Fitting a nanobody to a PLAT domain-containing protein

The chosen site on this PLAT domain-containing protein from Cyanophyceae mixes aromatic and aliphatic side chains with amides and carboxylates. A binder must cover the greasy surfaces without depriving the neighbouring polar groups of hydrogen-bond partners. All structures and binding outcomes here were computed, and none was measured experimentally.

Target: MRIKTVLKIIVTLIWSLSINNSVQAEGKKLIYESSRQGTDWKVYLLNKRFVKKLELGGESRRLYLIDLEVDSNYDGVTRQTNLVQCSTSKPFVAFKSDFEQQMAVIHVINLGGSPYGYNSGSHWIYWTVCHNLWQPWQYDLESRATRLGYTTELESEQIEIPYGLLQHLK

Starting nanobody: QVQLQESGGGLVQAGGSLRLSCAASAAIADFFFVGWYRQAPGKERAAAAAAYSNGSTYAADSVKGRFTISRDNAKNTVYLQMNSLKPEDTAVYYCAASMSPFMRNKYWGQGTQVTVSS

Predicted structure:
């Protein structure tokens, strides 16, 4: 099953649910903070909601919607809703593209390996959401991912797709 | 703070070409996203073309085949090549960038005017 097909329905769900969830959030917990070229930001988890379980290739995959609050030195506080797939074979974090509002961006991550600069936040979000591991950089993540069943052959990917291609998810 | 400055706008006859430049104060290799937007008189600002950190590009249907985004990392400059210009392309063109998929607001330039006469 192609990842582009799976994500079409998921991004539509993100759009339809984001307004209600972001308004109702209470409390927050810091996932991580970062700085790049004088831009500083902190990412907080506001809530996590189970969406569905997928049975694929003998694996049970779990989908969550999460609401994030981002506080930056550029423009203050913003909020967004993201989709996370907890899977040992296809772990990913998905988010709404800023460009056309009709694009989704997906980070398929090499969990347990070293993050790249552009996807390190996706690694931290994934550990928090899928494994309840906060401040994960303080642990031996390679060993932990191996014990949890993640293969060392996972590759990092960034996939940009139009929302129209997400209708093929089942 | 990241600063973006557009240049290369001006008056051009229909069918002509222009190349817009966006100079960045930060390494454009560090941007997650960079793009060109335009705002025609009386209209909302709309996306024209974009480039992502993974090398992929996107163009709006209204300009596909006529506009090409490119970048020069060594000069920290993003380009928009605009060919076969039409009066409908008359707008203020803005460069925009973001540092992270989790920062929803972008850094914006001040804009450069493009006017296409018939």
């Amino acid at each position: 099953m192609r990842i582009k097909t799976v994500l079409k329905i998921i991004v539509t769900l993100i759009w339809s649910l984001s307004i209600n969830n972001s308004v109702q959030a209470e409390g927050k917990k810091l996932i991580y903070e970062s700085s790049r070229q004088g831009t500083d930001w902190k990412v907080y988890l506001l809530n996590k909601r189970f969406v569905k379980k997928l049975e694929l290739g003998g694996e049970s995959r779990r989908l969550y919607l999460i609401d994030l609050e981002v506080d930056s030195n550029y423009d203050g506080v913003t909020r967004q809703t993201n989709l996370v797939q907890c899977s040992t074979s296809k772990p990913f974090v998905a988010f709404k593209s800023d460009f056309e509002q009709q694009m989704a961006v997906i980070h398929v991550i090499n969990l347990g390996g070293s993050p790249y600069g552009y996807n390190s936040g996706s690694h931290w979000i994934y550990w928090t959401v899928c494994h309840n591991l906060w401040q994960p950089w303080q642990y031996d993540l390679e060993s932990r991912a191996t014990r949890l069943g993640y293969t060392t052959e996972l590759e990092s990917e960034q996939i940009e797709i139009p929302y129209g291609l997400l209708q093929h998810l089942k | 703070q990241v600063q973006l400055q557009e240049s290369g706008g001006g008056l051009v006859q229909a069918g002509g070409s222009l190349r817009l430049s966006c100079a960045a104060s930060a390494a454009i290799a560090d941007f997650f996203f960079v793009g060109w937007y335009r705002q025609a008189p009386g209209k909302e600002r709309a996306a024209a073309a974009a480039a992502y950190s993974n090398g992929s590009t996107y163009a709006a249907d209204s300009v596909k085949g006529r506009f090409t985004i490119s970048r020069d990392n060594a000069k920290n400059t993003v380009y928009l090549q605009m060919n076969s210009l039409k009066p409908e392309d008359t707008a203020v063109y803005y460069c925009a960038a973001s540092m992270s998929p989790f920062m929803r607001n972008k850094y914006w330039g001040q804009g450069t005017q493009v006017t296409v006469s018939s």

Residues are numbered sequentially along each chain, not by an antibody scheme. Every substitution was made in the nanobody, and each mutant was built on and compared with the current lead, initially the starting sequence.

1. The first mutant combined F32P and S56Y. In CDR1, Phe32 had rested against the target's Phe95, His107 and Gln158, while Ser56 in CDR2 had no consistent contact. The mutant was expected to be a much weaker binder. No reliable complex emerged. Proline may have removed useful aromatic surface or distorted the loop, but Tyr56 could also have been responsible.

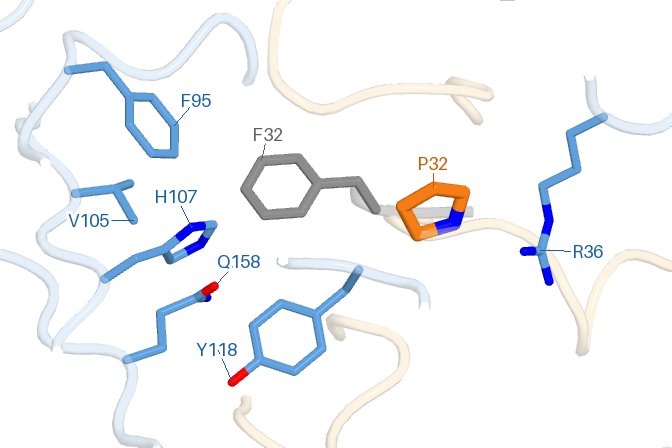
F32P near the target's Phe95, His107 and Gln158, with the old side chain gray, the new one orange and target residues blue. Dashes in these pictures mark polar contacts in a single prediction; a bond that most other predictions lack is treated as absent in the text.

2. A50L was paired with N105H. Ala50 in CDR2 had touched the target's Phe99, and Asn105 in CDR3 had hydrogen-bonded to its Asp75. Weaker binding was predicted. Leu50 still met Phe99, while His105 lay against Tyr74 and bonded to Asp75 through its backbone. CDR1 lost packing on the target's Gln37, suggesting that one or both larger residues shifted the fit.

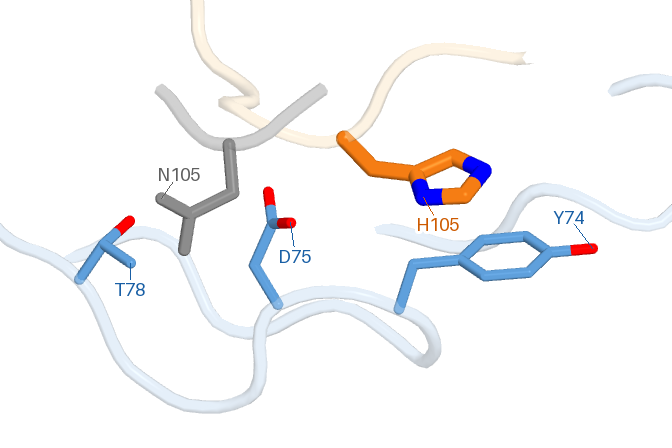
N105H beside the target's Tyr74 and Asp75.

3. F33Y and M103L came together. Phe33 in CDR1 had packed against the target's Phe99, and Met103 in CDR3 against its Thr39, Trp41 and Tyr74. This mutant was expected to be a much stronger binder and became the current lead. Tyr33 kept the Phe99 contact and added a hydrogen bond to Asp98, while Leu103 sat against Trp41 and Asp75. The nanobody's Tyr52 also gained a bond to the target's Glu160. The new hydroxyl plausibly helped, although the two substitutions' contributions could not be separated.

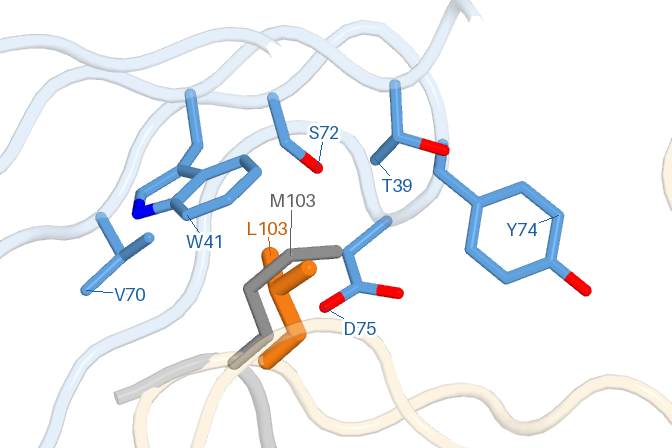
M103L among the target's Thr39, Trp41, Tyr74 and Asp75.

4. L103R replaced the leucine lying against the target's Trp41 and Asp75. Predicted binding fell sharply. Arg103 touched only Tyr74, and the nanobody's Phe102 lost contacts with the target's Gln80 and Phe95. A long, charged side chain apparently suited the Trp41 surface poorly, despite the nearby carboxylate.

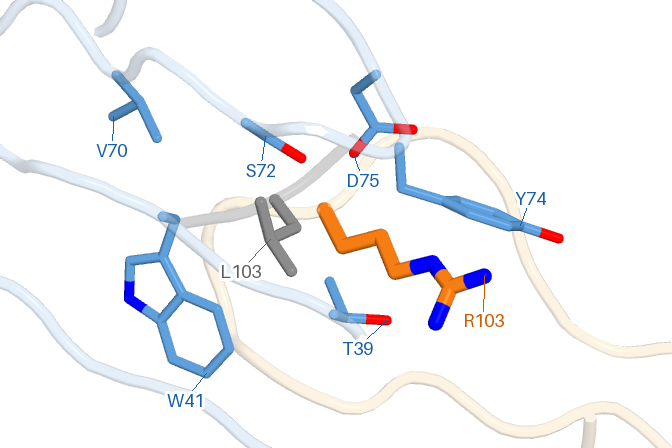
L103R near the target's Trp41, Tyr74 and Asp75.

5. Y52F removed the hydroxyl from a CDR2 tyrosine that had packed against the target's Gln158 and Glu160 and hydrogen-bonded to the latter. The result was expected to be a weaker binder. Phe52 touched the target's Met103 instead. The nanobody's Ser56 took up a bond to Glu160, but this seemingly did not replace the tyrosine's anchorage.

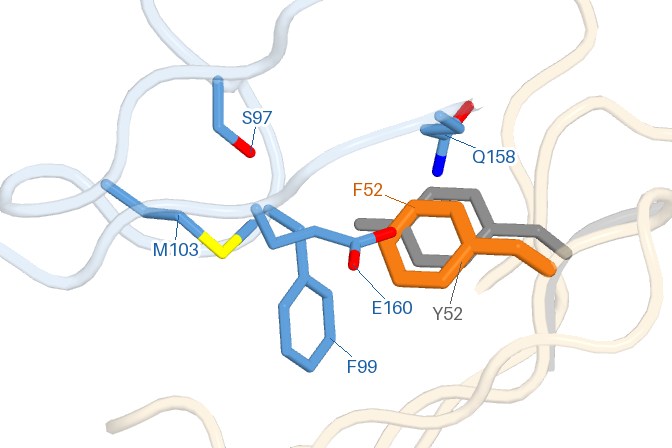
Y52F with the target's Met103, Gln158 and Glu160.

6. Two CDR1 substitutions, D30E and G35S, were combined. Asp30 had hydrogen-bonded to the target's Gln37, whereas Gly35 had only grazed its Phe99. A much weaker binder was predicted, and no dependable binding arrangement was found. The longer acid might have misplaced the bond, or serine might have crowded the glycine position.

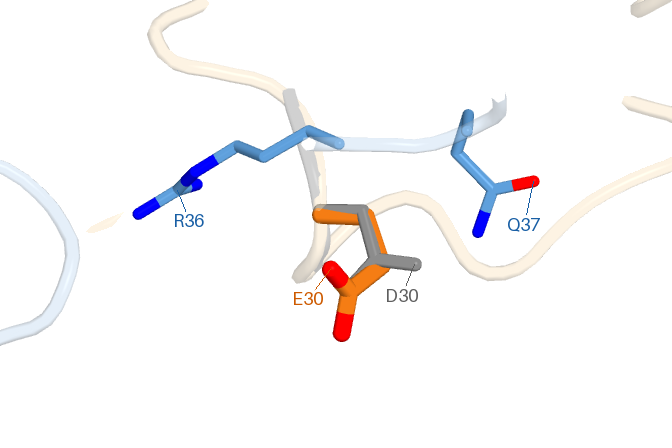
D30E beside the target's Arg36 and Gln37.

7. S98V altered a CDR3 serine in marginal contact with the target's Asp98. The mutant was expected to bind more weakly. Valine made no closer contact, and the nanobody's Tyr37 lost its hydrogen bond to the backbone of the target's Phe99. The branched side chain may have disturbed the loop, but its own contacts offered no explanation.

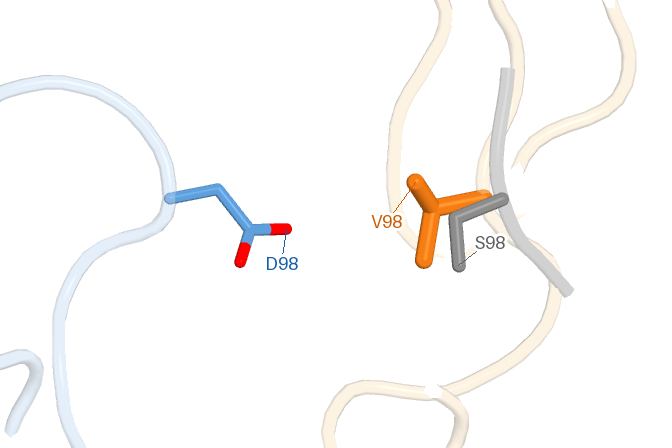
S98V near the target's Asp98.

8. Y33Q exchanged the tyrosine that had bonded to the target's Asp98 and packed against Asp98 and Phe99. Expected binding was far weaker, and the complex could not be modelled with confidence. Glutamine can also donate hydrogen bonds, so the position probably needed the ring that phenylalanine and tyrosine share.

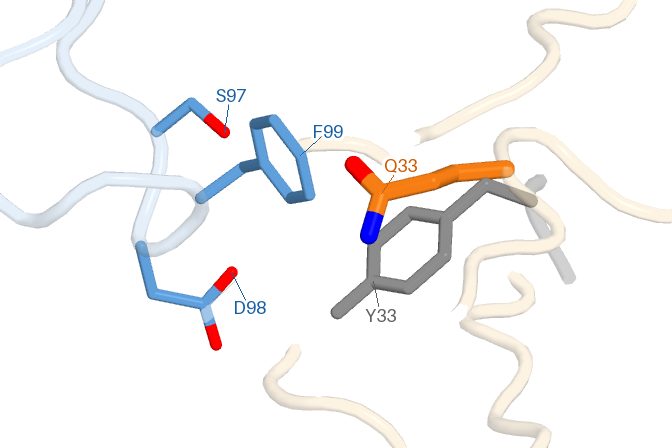
Y33Q beside the target's Asp98 and Phe99.

9. G35H placed a ring where glycine had scarcely reached the target's Phe99. This mutant was expected to be a weaker binder. His35 packed against Asp98 and Phe99, but the nanobody's Tyr33 lost its Phe99 contact, and Tyr37 switched its hydrogen bond from the backbone of Phe99 to that of Asp98. The added bulk seemed to displace better interactions.

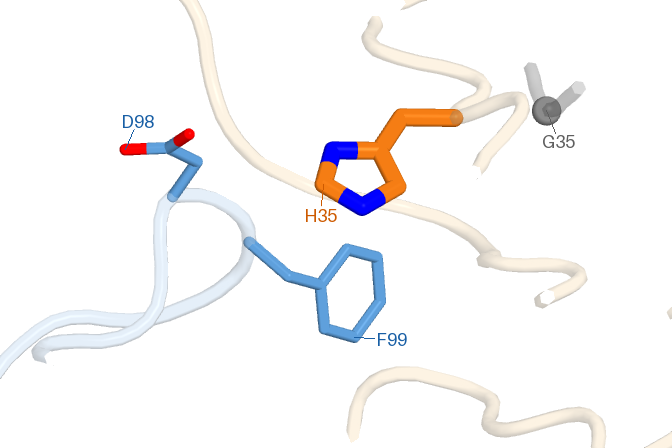
G35H next to the target's Asp98 and Phe99.

10. S53L and N54R changed adjacent CDR2 residues. Ser53 had brushed the target's Tyr118, and Asn54 had packed against it. The pair was predicted to weaken binding greatly. Both new residues touched Tyr118 and Arg54 also reached Tyr116, but the nanobody's Phe32 lost contact with the target's His107. Extra bulk at either position may have pulled CDR1 out of place.

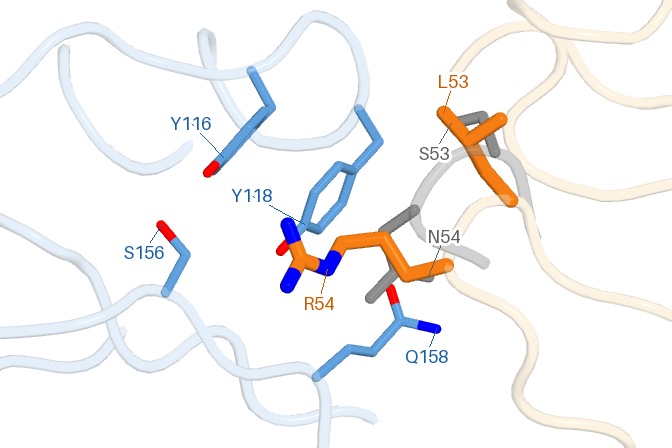
S53L and N54R near the target's Tyr116 and Tyr118.

11. R104K replaced a CDR3 arginine that had touched the target's Thr78 and bonded to Asp75 through its backbone. The mutant was expected to be an equally strong binder, or nearly so, and was not carried forward. Lysine kept both contacts, as might be anticipated when the backbone supplies the bond and the side chain stays long and positive.

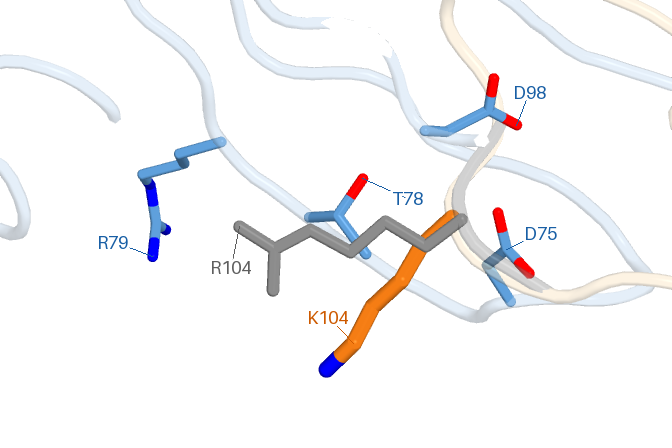
R104K beside the target's Asp75 and Thr78.

12. F102Y added a hydroxyl to a CDR3 ring that had packed against the target's Gln80, Phe95, Gly121 and Ile125, with its backbone bonded to Gln80. Expected to be a stronger binder, this mutant became the current lead. Tyr102 kept the backbone bond, lay against Val43, Leu68, Val70, Gln80 and Ile125, and hydrogen-bonded to Asn82. Tyrosine probably suited this largely hydrophobic pocket because an amide was available to satisfy its hydroxyl.

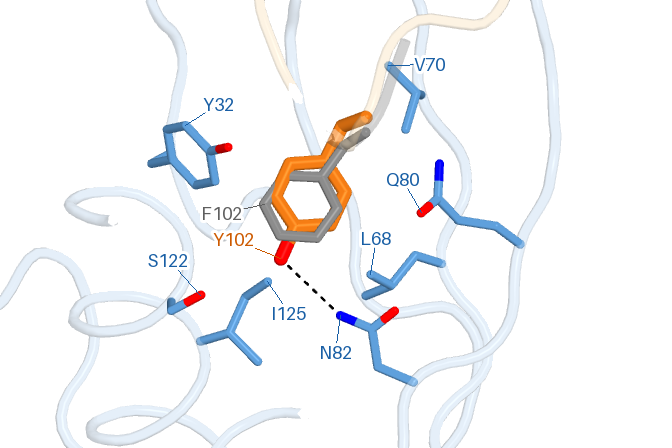
F102Y among the target's Leu68, Val70, Gln80, Asn82 and Ile125.

13. N54D turned the amide resting on the target's Tyr118 into a carboxylate. A much weaker binder was expected. Asp54 still touched Tyr118, but the nanobody's Phe32 lost the target's His107 and Gln158, and Lys106 lost its salt bridge to the target's Asp98. Since the shape hardly changed, charge was the likely cause.

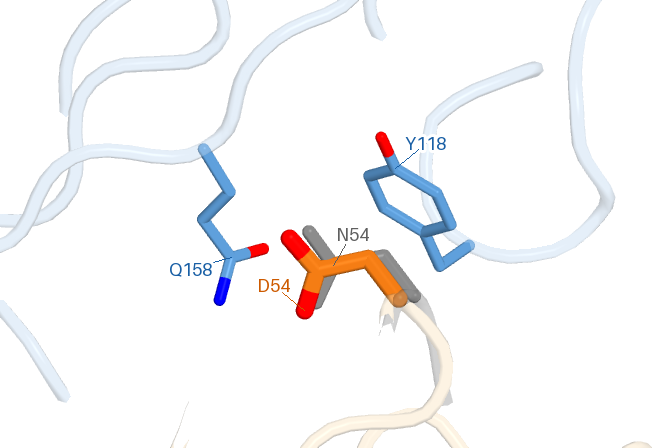
N54D near the target's Tyr118 and Gln158.

14. L103I moved the branch point of the leucine touching the target's Trp41 and Asp75. Predicted binding was essentially unchanged, and leucine was retained. Ile103 met Thr39, Trp41 and Tyr74, as methionine had. This surface appeared to accept several nonpolar shapes, in contrast to arginine.

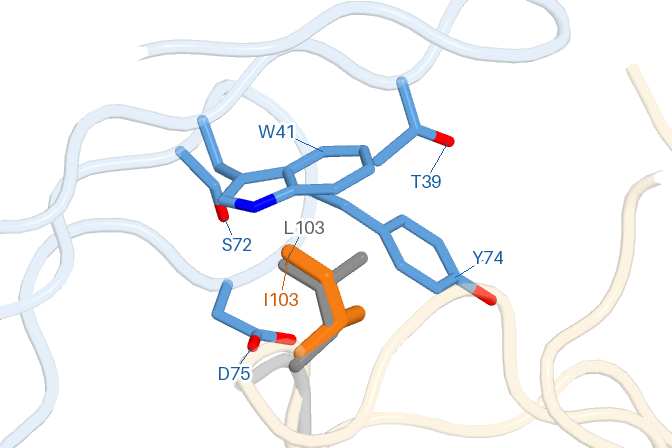
L103I among the target's Thr39, Trp41 and Tyr74.

15. Y58D replaced a CDR2 tyrosine spread across the target's Phe99, Glu100, Met103 and Glu160. The mutant was expected to be a far weaker binder. Asp58 retained packing only on Phe99 and brought negative charge close to both glutamates. Lost surface and electrostatic repulsion probably acted together.

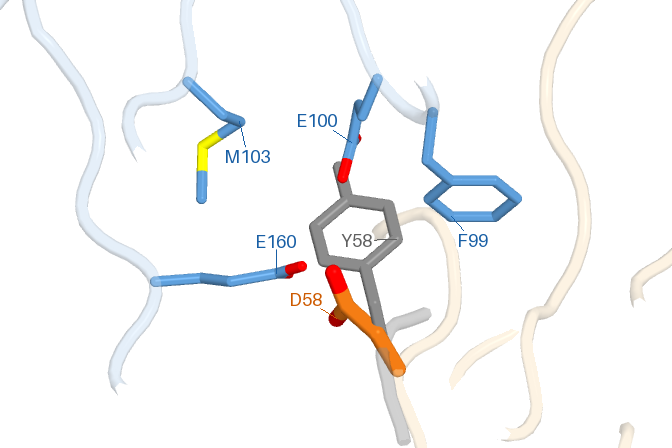
Y58D near the target's Phe99, Glu100, Met103 and Glu160.

16. F32Y modified the CDR1 ring that had contacted the target's Phe95, His107 and Gln158. A stronger binder was predicted, and it became the current lead. Tyr32 hydrogen-bonded to His107 and Gln158 and packed against His107 and Tyr118, giving up Phe95. The hydroxyl apparently turned two polar neighbours into bonding partners while the ring stayed engaged.

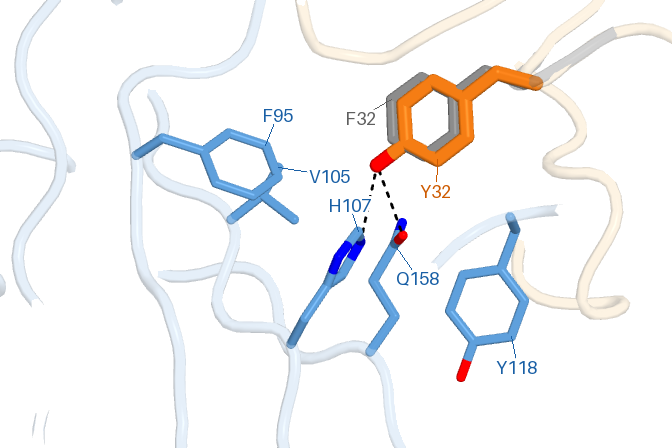
F32Y among the target's Phe95, His107, Tyr118 and Gln158.

This last mutant was the best overall, carrying F32Y, F33Y, F102Y and M103L. Its interface was modelled with confidence, and it was expected to be a much stronger binder than the starting nanobody.

Final nanobody: QVQLQESGGGLVQAGGSLRLSCAASAAIADFYYVGWYRQAPGKERAAAAAAYSNGSTYAADSVKGRFTISRDNAKNTVYLQMNSLKPEDTAVYYCAASMSPYLRNKYWGQGTQVTVSS

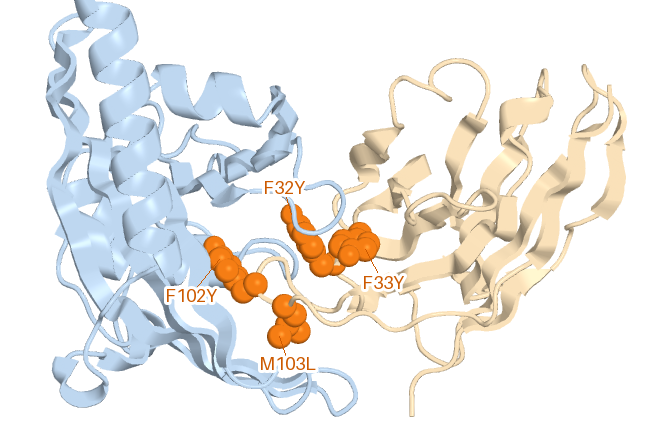
The final complex, with the target pale blue, the nanobody pale orange and the side chains that differ from the start as orange spheres.

The predictions favored tyrosine wherever a ring could pack and its hydroxyl could find a partner: nanobody position 32 at the target's His107 and Gln158, position 33 at Asp98 and Phe99, and position 102 at Leu68, Ile125 and Asn82. They also favored keeping the nanobody's Tyr52 and Tyr58, a neutral asparagine at 54 against the target's Tyr118, and a nonpolar side chain at 103 against the target's Trp41. Position 104 accepted arginine or lysine.

The predictions disfavored acids at nanobody positions 54 and 58, arginine at 103, loss of the ring at 33, and added bulk at 35 or 98. Extra contacts were not enough when established ones were displaced, and the clearest gains came from small changes to side chains already seated on the target.